Fitting an antibody to a bacterial dehydratase

The surface covered by this antibody lay on 3-hydroxyacyl-[acyl-carrier-protein] dehydratase from Flavobacteriaceae, where a helix, a strand and nearby loops offered nonpolar side chains and exposed backbone. All structures and effects described here are computed predictions, untested by experiment.

Target: MLTDFYQTERYQLHEGVLNATVKLNPQHDIFKGHFPNNPVMPGVCMLQIFKELSEQGLNKKLFIKECSNVKFMALINPETHSVLDIVIGISETEEGFKIKASATFDTITALKVSALLREQL

Starting antibody Fv: VH: QVQLVQSGAEVKKPGASVKVSCKAFGYTFTNYVIHWVRQAPGQGLEWVGWIIPLLDLKRYAQKFQGRVTMTRDTSISTAYMELSRLRSDDTAVYYCARANMSGFFQTIDYWGQGTMVTVSS VL: DIQMTQSPSSVSASVGDRVTIACQASQSISDELNWYQQRPGKAPQLLIYKASSLQSGVPSRFSGSGSGTDFTLTINSLQPEDFATYYCQQEDDTKVTFGGGTKLEIK

Modelled complex:
């Protein structure tokens, strides 16, 4: 869990589609090392946020088994773009939960990913 | 001051396993991806796979699927690669390397010193 | 899978020369290509990322260009320390492929 890294300001799961608005903490220690004087959202932290939002919506502890179709299209500077709109399409399958997730700021899609999540024992 | 320090050289017989460690210094280990890349004597670079320490999420090159296991211990900022059922053509220098995932495709920016693994009868 | 073809496999040149190394992808990879230098007995080091962006600390005599399928690394005014092997590298859907390498030898 990413402690004090973001706050969820809007959250809705309806018919397998999760819509959330998250506000990043630009003062978080993660951004001090990534990168000094040039804060950039780490892509691995975005994957963690998608997992955590999915866990909340499904009320389960999950892990990411695999990811695919990962596309980074814009950098996220938390000082200028601290509010992200997150969309996660979730479908349950025999193998677990398949998600298709995206993060957007100011109508710019920054990241898209597909992943398979499974319940963690 | 980013540094990846690998375990020492290994000599193994065919059929054995080897586990190479990679300890990270000077950065937040869980913000980045760790790749493993090998180089046989006199040959080019060959990608083995990656691990995302934050998520314990992995991907292996198809050639190594079923023989390689990548793990990590985030409490000591260390990644591991284990290769089983060794053959003479597994003789190579094995590198760990750091990559970011920050709106660019993965860029490997810092490399460990390499670990020579020699497989001979 | 995307194949990466580097040419030439080796090149001999003199100090002060301009050297160009080519890398070709089997399908378009936009500008998602990196270049690495490996000096003898050393680990590789990043030179250029995203086809043309110079990594911090890399001398300006190195430059990269190209997009789509055809990419070049250029070394202007070759120096003795540039004797090394050069690799291109791409990433597709998180899978990594290196080119076969180009060995630069000083005459």
């Amino acid at each position: 869990m990413l402690t004090d890294f973001y706050q969820t300001e809007r959250y809705q799961l309806h018919e397998g589609v999760l819509n959330a608005t998250v506000k990043l903490n630009p003062q978080h220690d993660i951004f001090k090392g990534h990168f000094p004087n040039n804060p950039v959202m780490p892509g691995v932290c975005m994957l963690q946020i998608f997992k955590e939002l999915s866990e909340q919506g499904l009320n389960k502890k999950l892990f990411i088994k695999e990811c695919s179709n990962v596309k980074f299209m814009a950098l996220i500077n938390p000082e200028t773009h601290s509010v992200l709109d997150i969309v996660i399409g979730i479908s349950e399958t025999e193998e677990g939960f398949k998600i298709k997730a995206s993060a957007t700021f100011d109508t710019i899609t920054a990241l898209k990913v597909s992943a398979l999540l499974r319940e963690q024992l | 001051q980013v540094q990846l320090v690998q375990s020492g050289a290994e000599v193994k017989k065919p059929g054995a396993s080897v586990k190479v460690s990679c300890k990270a210094f000077g950065y937040t280990f869980t913000n980045y991806v760790i790749h493993w890349v090998r180089q046989a004597p006199g040959q080019g670079l060959e990608w083995v796979g990656w691990i995302i320490p934050l998520l314990d999420l992995k991907r292996y090159a198809q050639k190594f699927q079923g023989r390689v296991t990548m793990t990590r211990d985030t409490s000591i900022s260390t990644a591991y690669m284990e290769l089983s059922r060794l053959r003479s053509d597994d003789t190579a220098v094995y590198y760990c390397a750091r990559a970011n995932m920050s709106g660019f495709f993965q860029t490997i920016d810092y490399w460990g010193q390499g670990t020579m693994v020699t497989v001979s009868s | 899978d995307i194949q990466m073809t580097q040419s030439p496999s080796s090149v001999s040149a003199s100090v002060g020369d301009r050297v160009t190394i080519a890398c070709q992808a089997s399908q378009s990879i936009s500008d998602e290509l990196n270049w690495y230098q490996q000096r003898p007995g050393k680990a590789p080091q990043l030179l250029i990322y995203k086809a043309s962006s110079l990594q911090s600390g890399v001398p300006s005599r190195f430059s990269g260009s190209g997009s789509g399928t055809d990419f070049t690394l250029t070394i202007n005014s070759l120096q003795p320390e540039d004797f090394a092997t050069y690799y291109c590298q791409q990433e597709d859907d998180t899978k990594v492929t290196f080119g076969g390498g180009t060995k630069l030898e000083i005459k």

Numbering runs sequentially along each chain. Antibody residues are labelled VH or VL, and unlabelled ones belong to the target.

At the start, the first VH loop met Ile30 and His34, the second spanned the helix around Val44 and the strand around Ile64, and the third reached Gly43 and Phe72. VL touched Ser68 through Val70. Each trial modified the best design so far, called the reference.

In trial 1, when VH Leu57 to Phe and VL Asp93 to Thr went into the binder, predicted affinity fell sharply. The leucine had rested on Ile64, Glu66 and Cys67, while the aspartate had hydrogen-bonded to the backbone of Asn69 and Val70. The variant could not be placed reliably, so crowding by the ring or lost hydrogen bonds remained only possibilities.

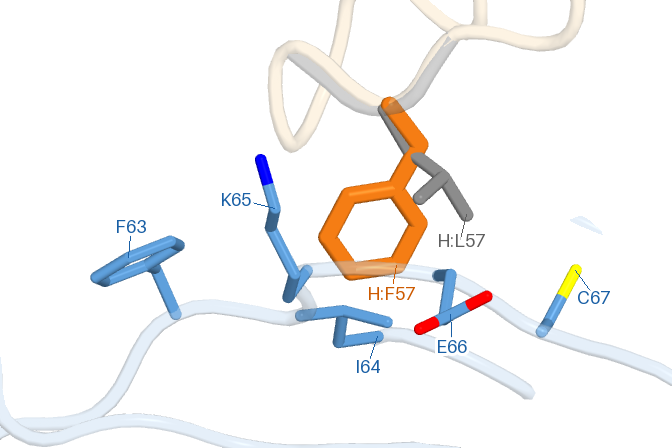
VH Leu57 to Phe, overlaid on the reference pose near Ile64 and Cys67, with the old side chain gray, the new orange and target residues blue. Each close-up shows one of several predicted models, with close polar atoms joined by dashes; some don't hold up in repeat predictions, and the text doesn't count them.

Trial 2 paired VH Asn31 to Val with VH Leu54 to Asn, which weakened predicted affinity. Valine traded a hydrogen bond to the Ile30 backbone for packing against Ile30 and Cys45. The new asparagine hydrogen-bonded to Gln48 but gave up leucine's contact with Val44 and Cys45, perhaps a poor exchange on a nonpolar patch.

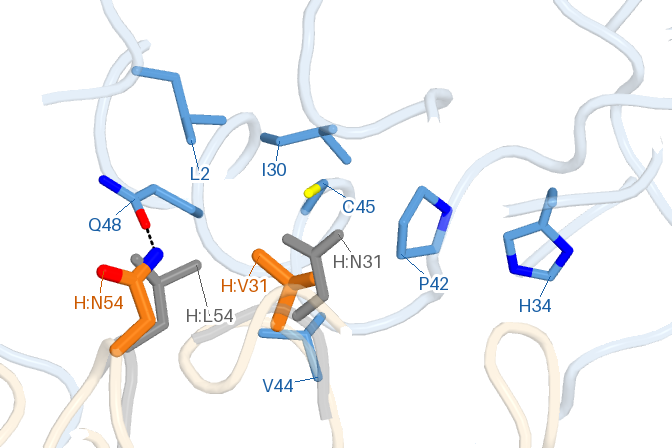
VH Asn31 to Val and VH Leu54 to Asn near Ile30, Val44, Cys45 and Gln48.

The trial 3 variant, VH Leu55 to Asn with VH Ser102 to Leu, was predicted to bind far worse. The original leucine had nestled against Leu47, Gln48 and Ile64, and the serine had hydrogen-bonded to His34. Neither replacement seemed chemically suited to those roles, though no dependable pose emerged to confirm this.

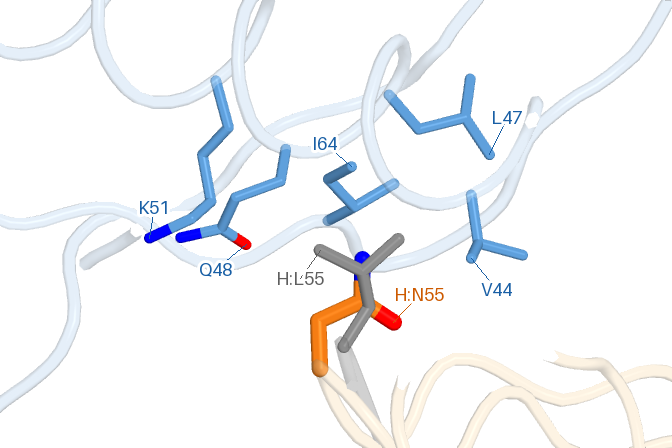
VH Leu55 to Asn, overlaid on the reference pose near Leu47, Gln48 and Ile64.

With VH Asn100 to Gln and VH Met101 to Ile, trial 4 was expected to show much weaker binding than the reference. Methionine had packed against Gly43, Val44 and Phe72, its backbone hydrogen-bonded to that of Gly43. Isoleucine only grazed the target, possibly because branching near the backbone hindered that fit. Neither residue at VH 100 made lasting contact.

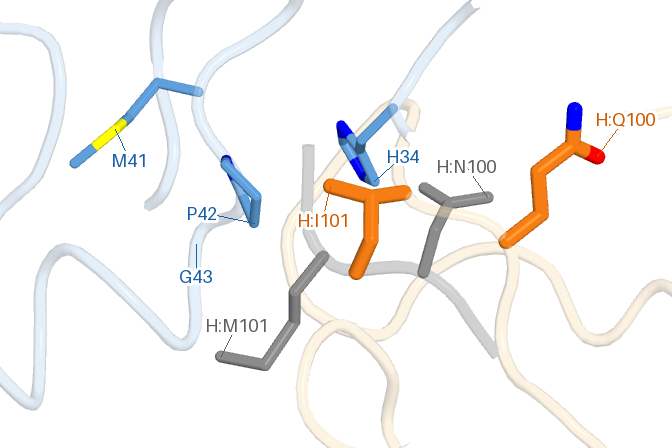
VH Asn100 to Gln and VH Met101 to Ile near His34 and Gly43, with the old binder overlaid on the new pose.

Trial 5 combined VH Asn31 to Trp, VH Leu57 to Asp, VH Ser102 to Val and VL Asp93 to Ser, and its modelled binding trailed the reference badly. The changes replaced hydrogen-bonding side chains and put a charge where leucine had met Ile64. Without a trustworthy pose, the cause stayed unclear.

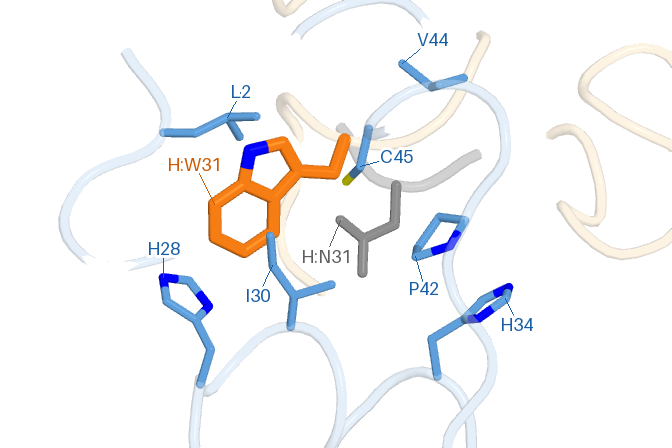
VH Asn31 to Trp near Ile30, His34 and Pro42.

When trial 6 introduced VH Thr30 to Gln, VH Trp50 to Tyr, VH Arg59 to Thr and VL Asp93 to Glu, computed affinity dropped steeply. None of the new residues held a contact. The arginine's hydrogen bond to the Cys67 backbone vanished, as did the aspartate's to Asn69 and Val70. Glutamate kept the charge, suggesting that side-chain length mattered for those bonds.

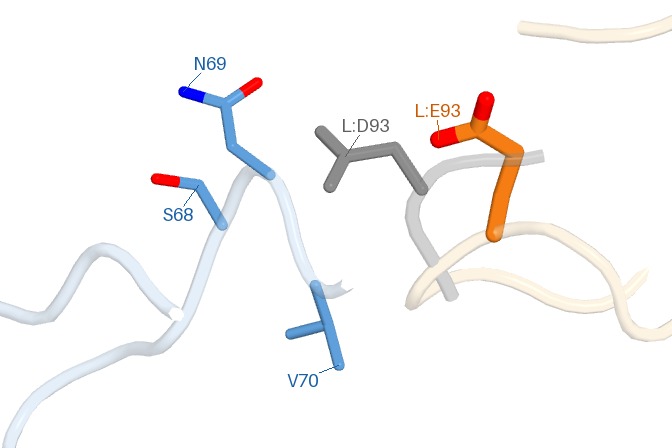
VL Asp93 to Glu beside Ser68, Asn69 and Val70.

The trial 7 variant, VH Met101 to Phe with VH Phe104 to Glu, was predicted to bind better. The new phenylalanine preserved methionine's backbone hydrogen bond and packing while also reaching Leu47 and Val70, apparently filling a nonpolar hollow more fully. VH 104 merely went from brushing Phe72 to brushing Leu75. The ring offered the likelier explanation, although it was not tested alone. Both changes entered the reference.

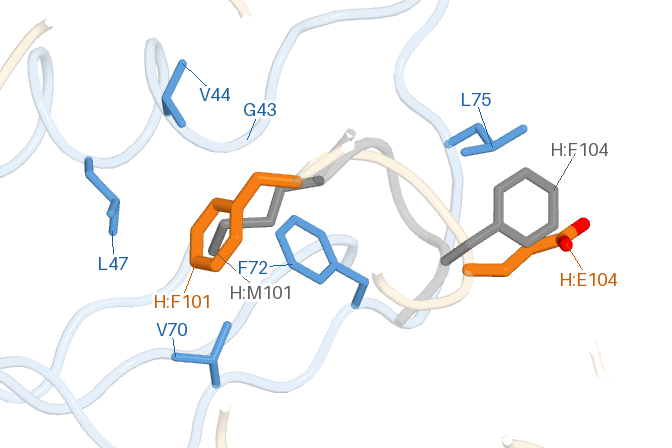
VH Met101 to Phe and VH Phe104 to Glu near Gly43, Leu47, Val70, Phe72 and Leu75.

Trial 8, VH Leu55 to Thr with VH Gln106 to Met, was expected to bind much more weakly than the reference. The shorter, more polar threonine retained Gln48 and Ile64 but lost Leu47, and VH Phe101 stopped packing against Gly43, suggesting a looser fit on the helix. At VH 106, only a faint touch on Phe72 disappeared.

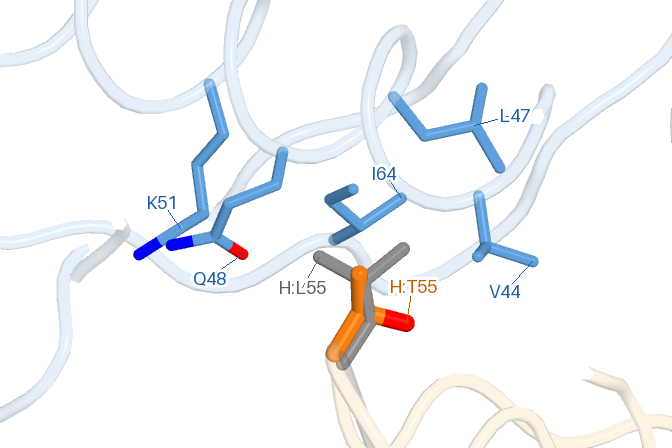
VH Leu55 to Thr near Leu47, Gln48 and Ile64.

In trial 9, predicted binding by the variant with VH Asn31 to Leu and VH Phe105 to Ile surpassed that of the reference. Leucine surrendered the hydrogen bond to Ile30 but kept His34 and packed against Ile30 and Pro42, plausibly a better match for their nonpolar surfaces. VH 105 had no persistent contact before or after. Both changes were carried forward.

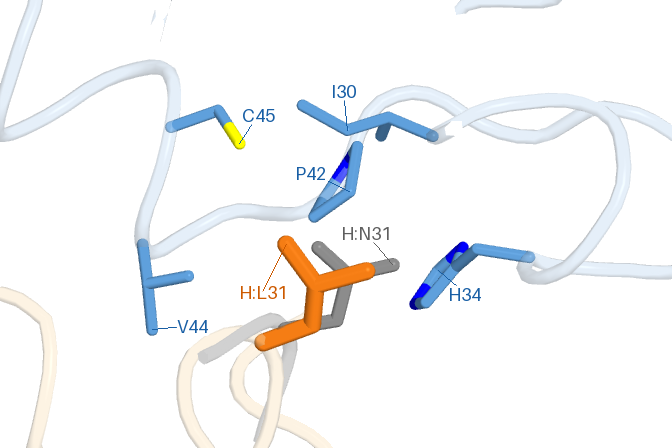
VH Asn31 to Leu near Ile30, His34 and Pro42.

Trial 10 made VH Leu55 to Ile and VH Phe101 to Arg, and modelled binding lagged far behind the reference. Isoleucine held Leu47 and Gln48 but lost Ile64. Arginine kept neither the ring's packing nor the backbone bond to Gly43, probably because burying a charge there was costly. Fresh contacts from VH Ser102 and VH Ile105 evidently could not compensate.

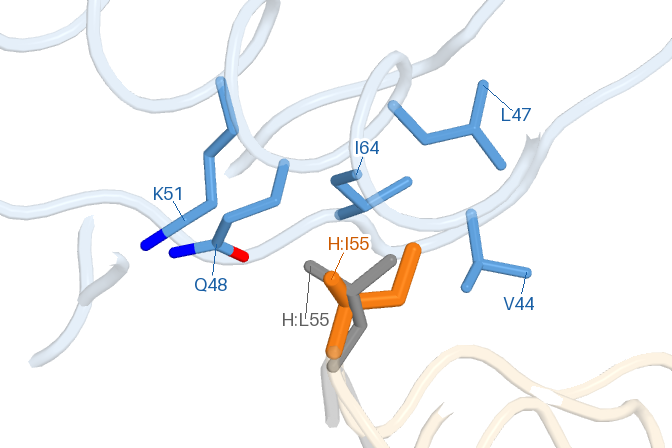
VH Leu55 to Ile near Leu47, Gln48 and Ile64.

When trial 11 brought in VH Leu31 to Val, VH Trp50 to Gly, VH Ile52 to Asn and VL Thr94 to Ser, predicted affinity plunged. Valine exchanged His34 for Cys45, asparagine still met Val44, and serine lost Val70. The tryptophan had only skimmed Cys67, but its bulk may have supported nearby loops, since VH Phe101 also slipped off Val44 and Leu47.

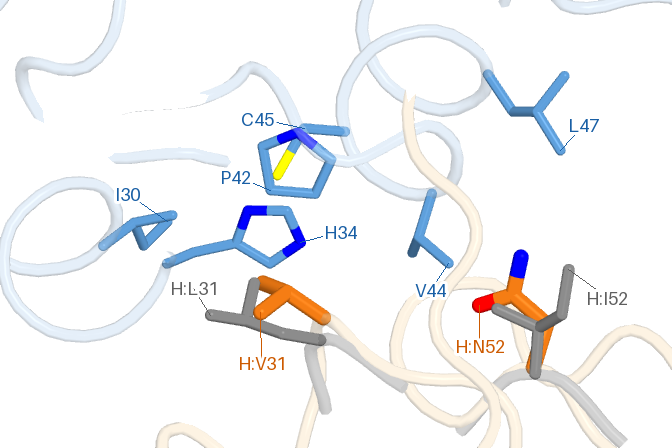
VH Leu31 to Val and VH Ile52 to Asn near Ile30, His34, Val44 and Cys45.

Trial 12 joined VH Thr30 to Ile, VH Asn100 to Val, VH Ile105 to Phe and VH Thr107 to Phe, which improved predicted affinity. From previously idle positions, valine reached Phe35 and the restored VH Phe105 reached Leu75. VH 30 still only brushed Val44, and VH 107 stayed unengaged. VH Ser102 and VH Gln106 gained hydrogen bonds to the backbones of Met41 and Phe72, respectively. The third VH loop seemed to have resettled, perhaps outweighing the loss of Val44 and Leu47 by VH Phe101 and of Cys67 by VH Leu57. All four changes were kept.

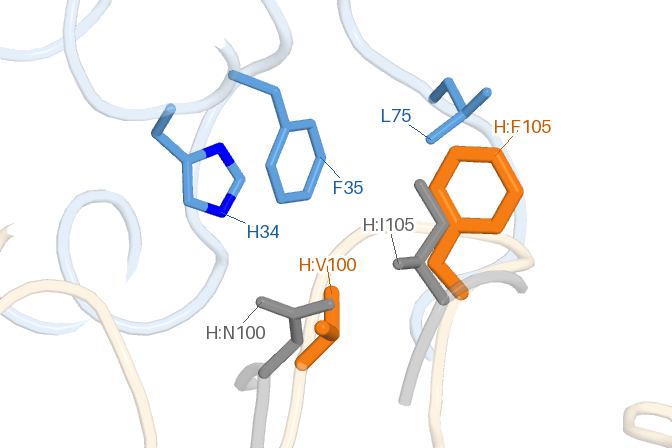
VH Asn100 to Val and VH Ile105 to Phe near His34, Phe35 and Leu75.

The trial 13 variant, with VH Leu31 to Asn, VH Leu54 to Val, VL Glu32 to Asp and VL Asp93 to Asn, was predicted to bind far worse. VH Asn31 regained its hydrogen bond to Ile30, but the shorter valine kept only Val44, losing Met1 and Cys45. VL Asn93 lacked the bond to Asn69, and VL 32 remained disengaged. The losses at VH 54 and VL 93 may both have hurt.

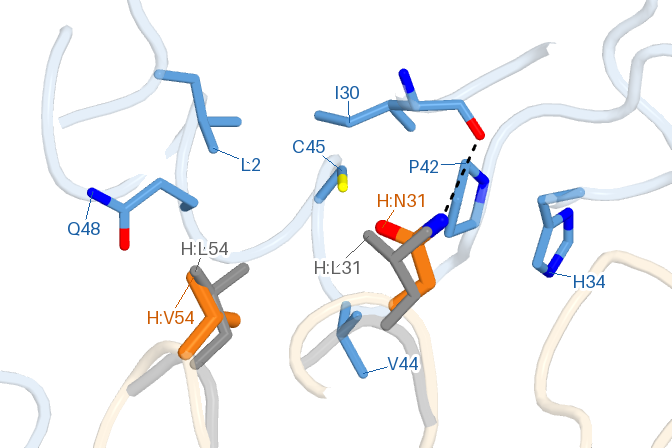
VH Leu31 to Asn and VH Leu54 to Val near Ile30, Pro42, Val44 and Cys45.

With VH Leu54 to Trp and VH Leu57 to Asn, trial 14 was expected to show much weaker binding than the reference. Tryptophan gained Leu2 and Gln48 while losing Cys45, and asparagine only glanced off the strand where leucine had packed. VH Leu55 lost Gln48 and VH Leu31 lost His34, so the large ring may have displaced its neighbours.

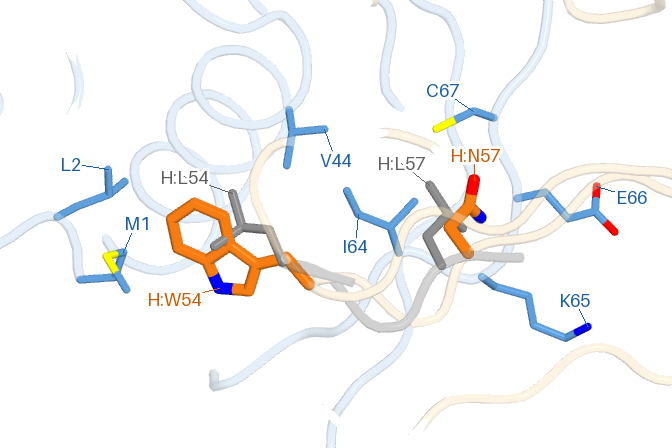
VH Leu54 to Trp and VH Leu57 to Asn near Met1, Leu2, Val44, Ile64 and Glu66.

The best design came from trial 12 and was predicted to bind far better than the start. Its new residues were VH Ile30, VH Leu31, VH Val100, VH Phe101, VH Glu104 and VH Phe107.

Final design: VH: QVQLVQSGAEVKKPGASVKVSCKAFGYTFILYVIHWVRQAPGQGLEWVGWIIPLLDLKRYAQKFQGRVTMTRDTSISTAYMELSRLRSDDTAVYYCARAVFSGEFQFIDYWGQGTMVTVSS VL: DIQMTQSPSSVSASVGDRVTIACQASQSISDELNWYQQRPGKAPQLLIYKASSLQSGVPSRFSGSGSGTDFTLTINSLQPEDFATYYCQQEDDTKVTFGGGTKLEIK

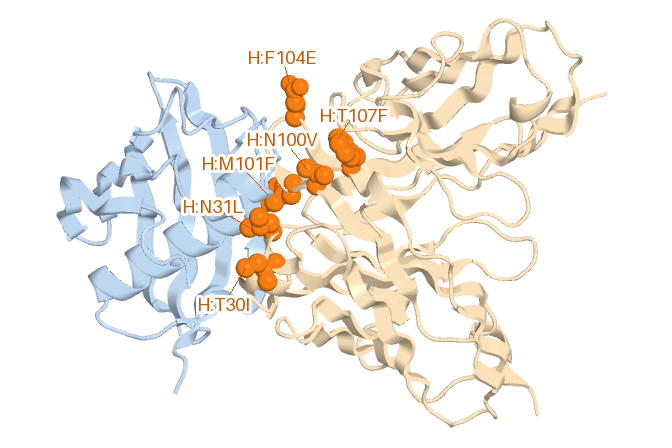
The final complex, with the target pale blue, the binder pale orange and changed side chains as orange spheres.

The predictions favored nonpolar packing combined with hydrogen bonds to the target's backbone, although grouped changes left each position's share uncertain. They favored phenylalanine at VH 101 against Gly43, Val70 and Phe72, and leucines at VH 31, 54, 55 and 57. VH Val100 and VH Phe105 extended the packing to Phe35 and Leu75, while VH Ser102, VH Gln106 and VL Asp93 supplied hydrogen bonds. They disfavored designs with arginine or isoleucine at VH 101, polar or differently shaped replacements for the leucines at VH 54, 55 and 57, or any tested substitute for VL Asp93.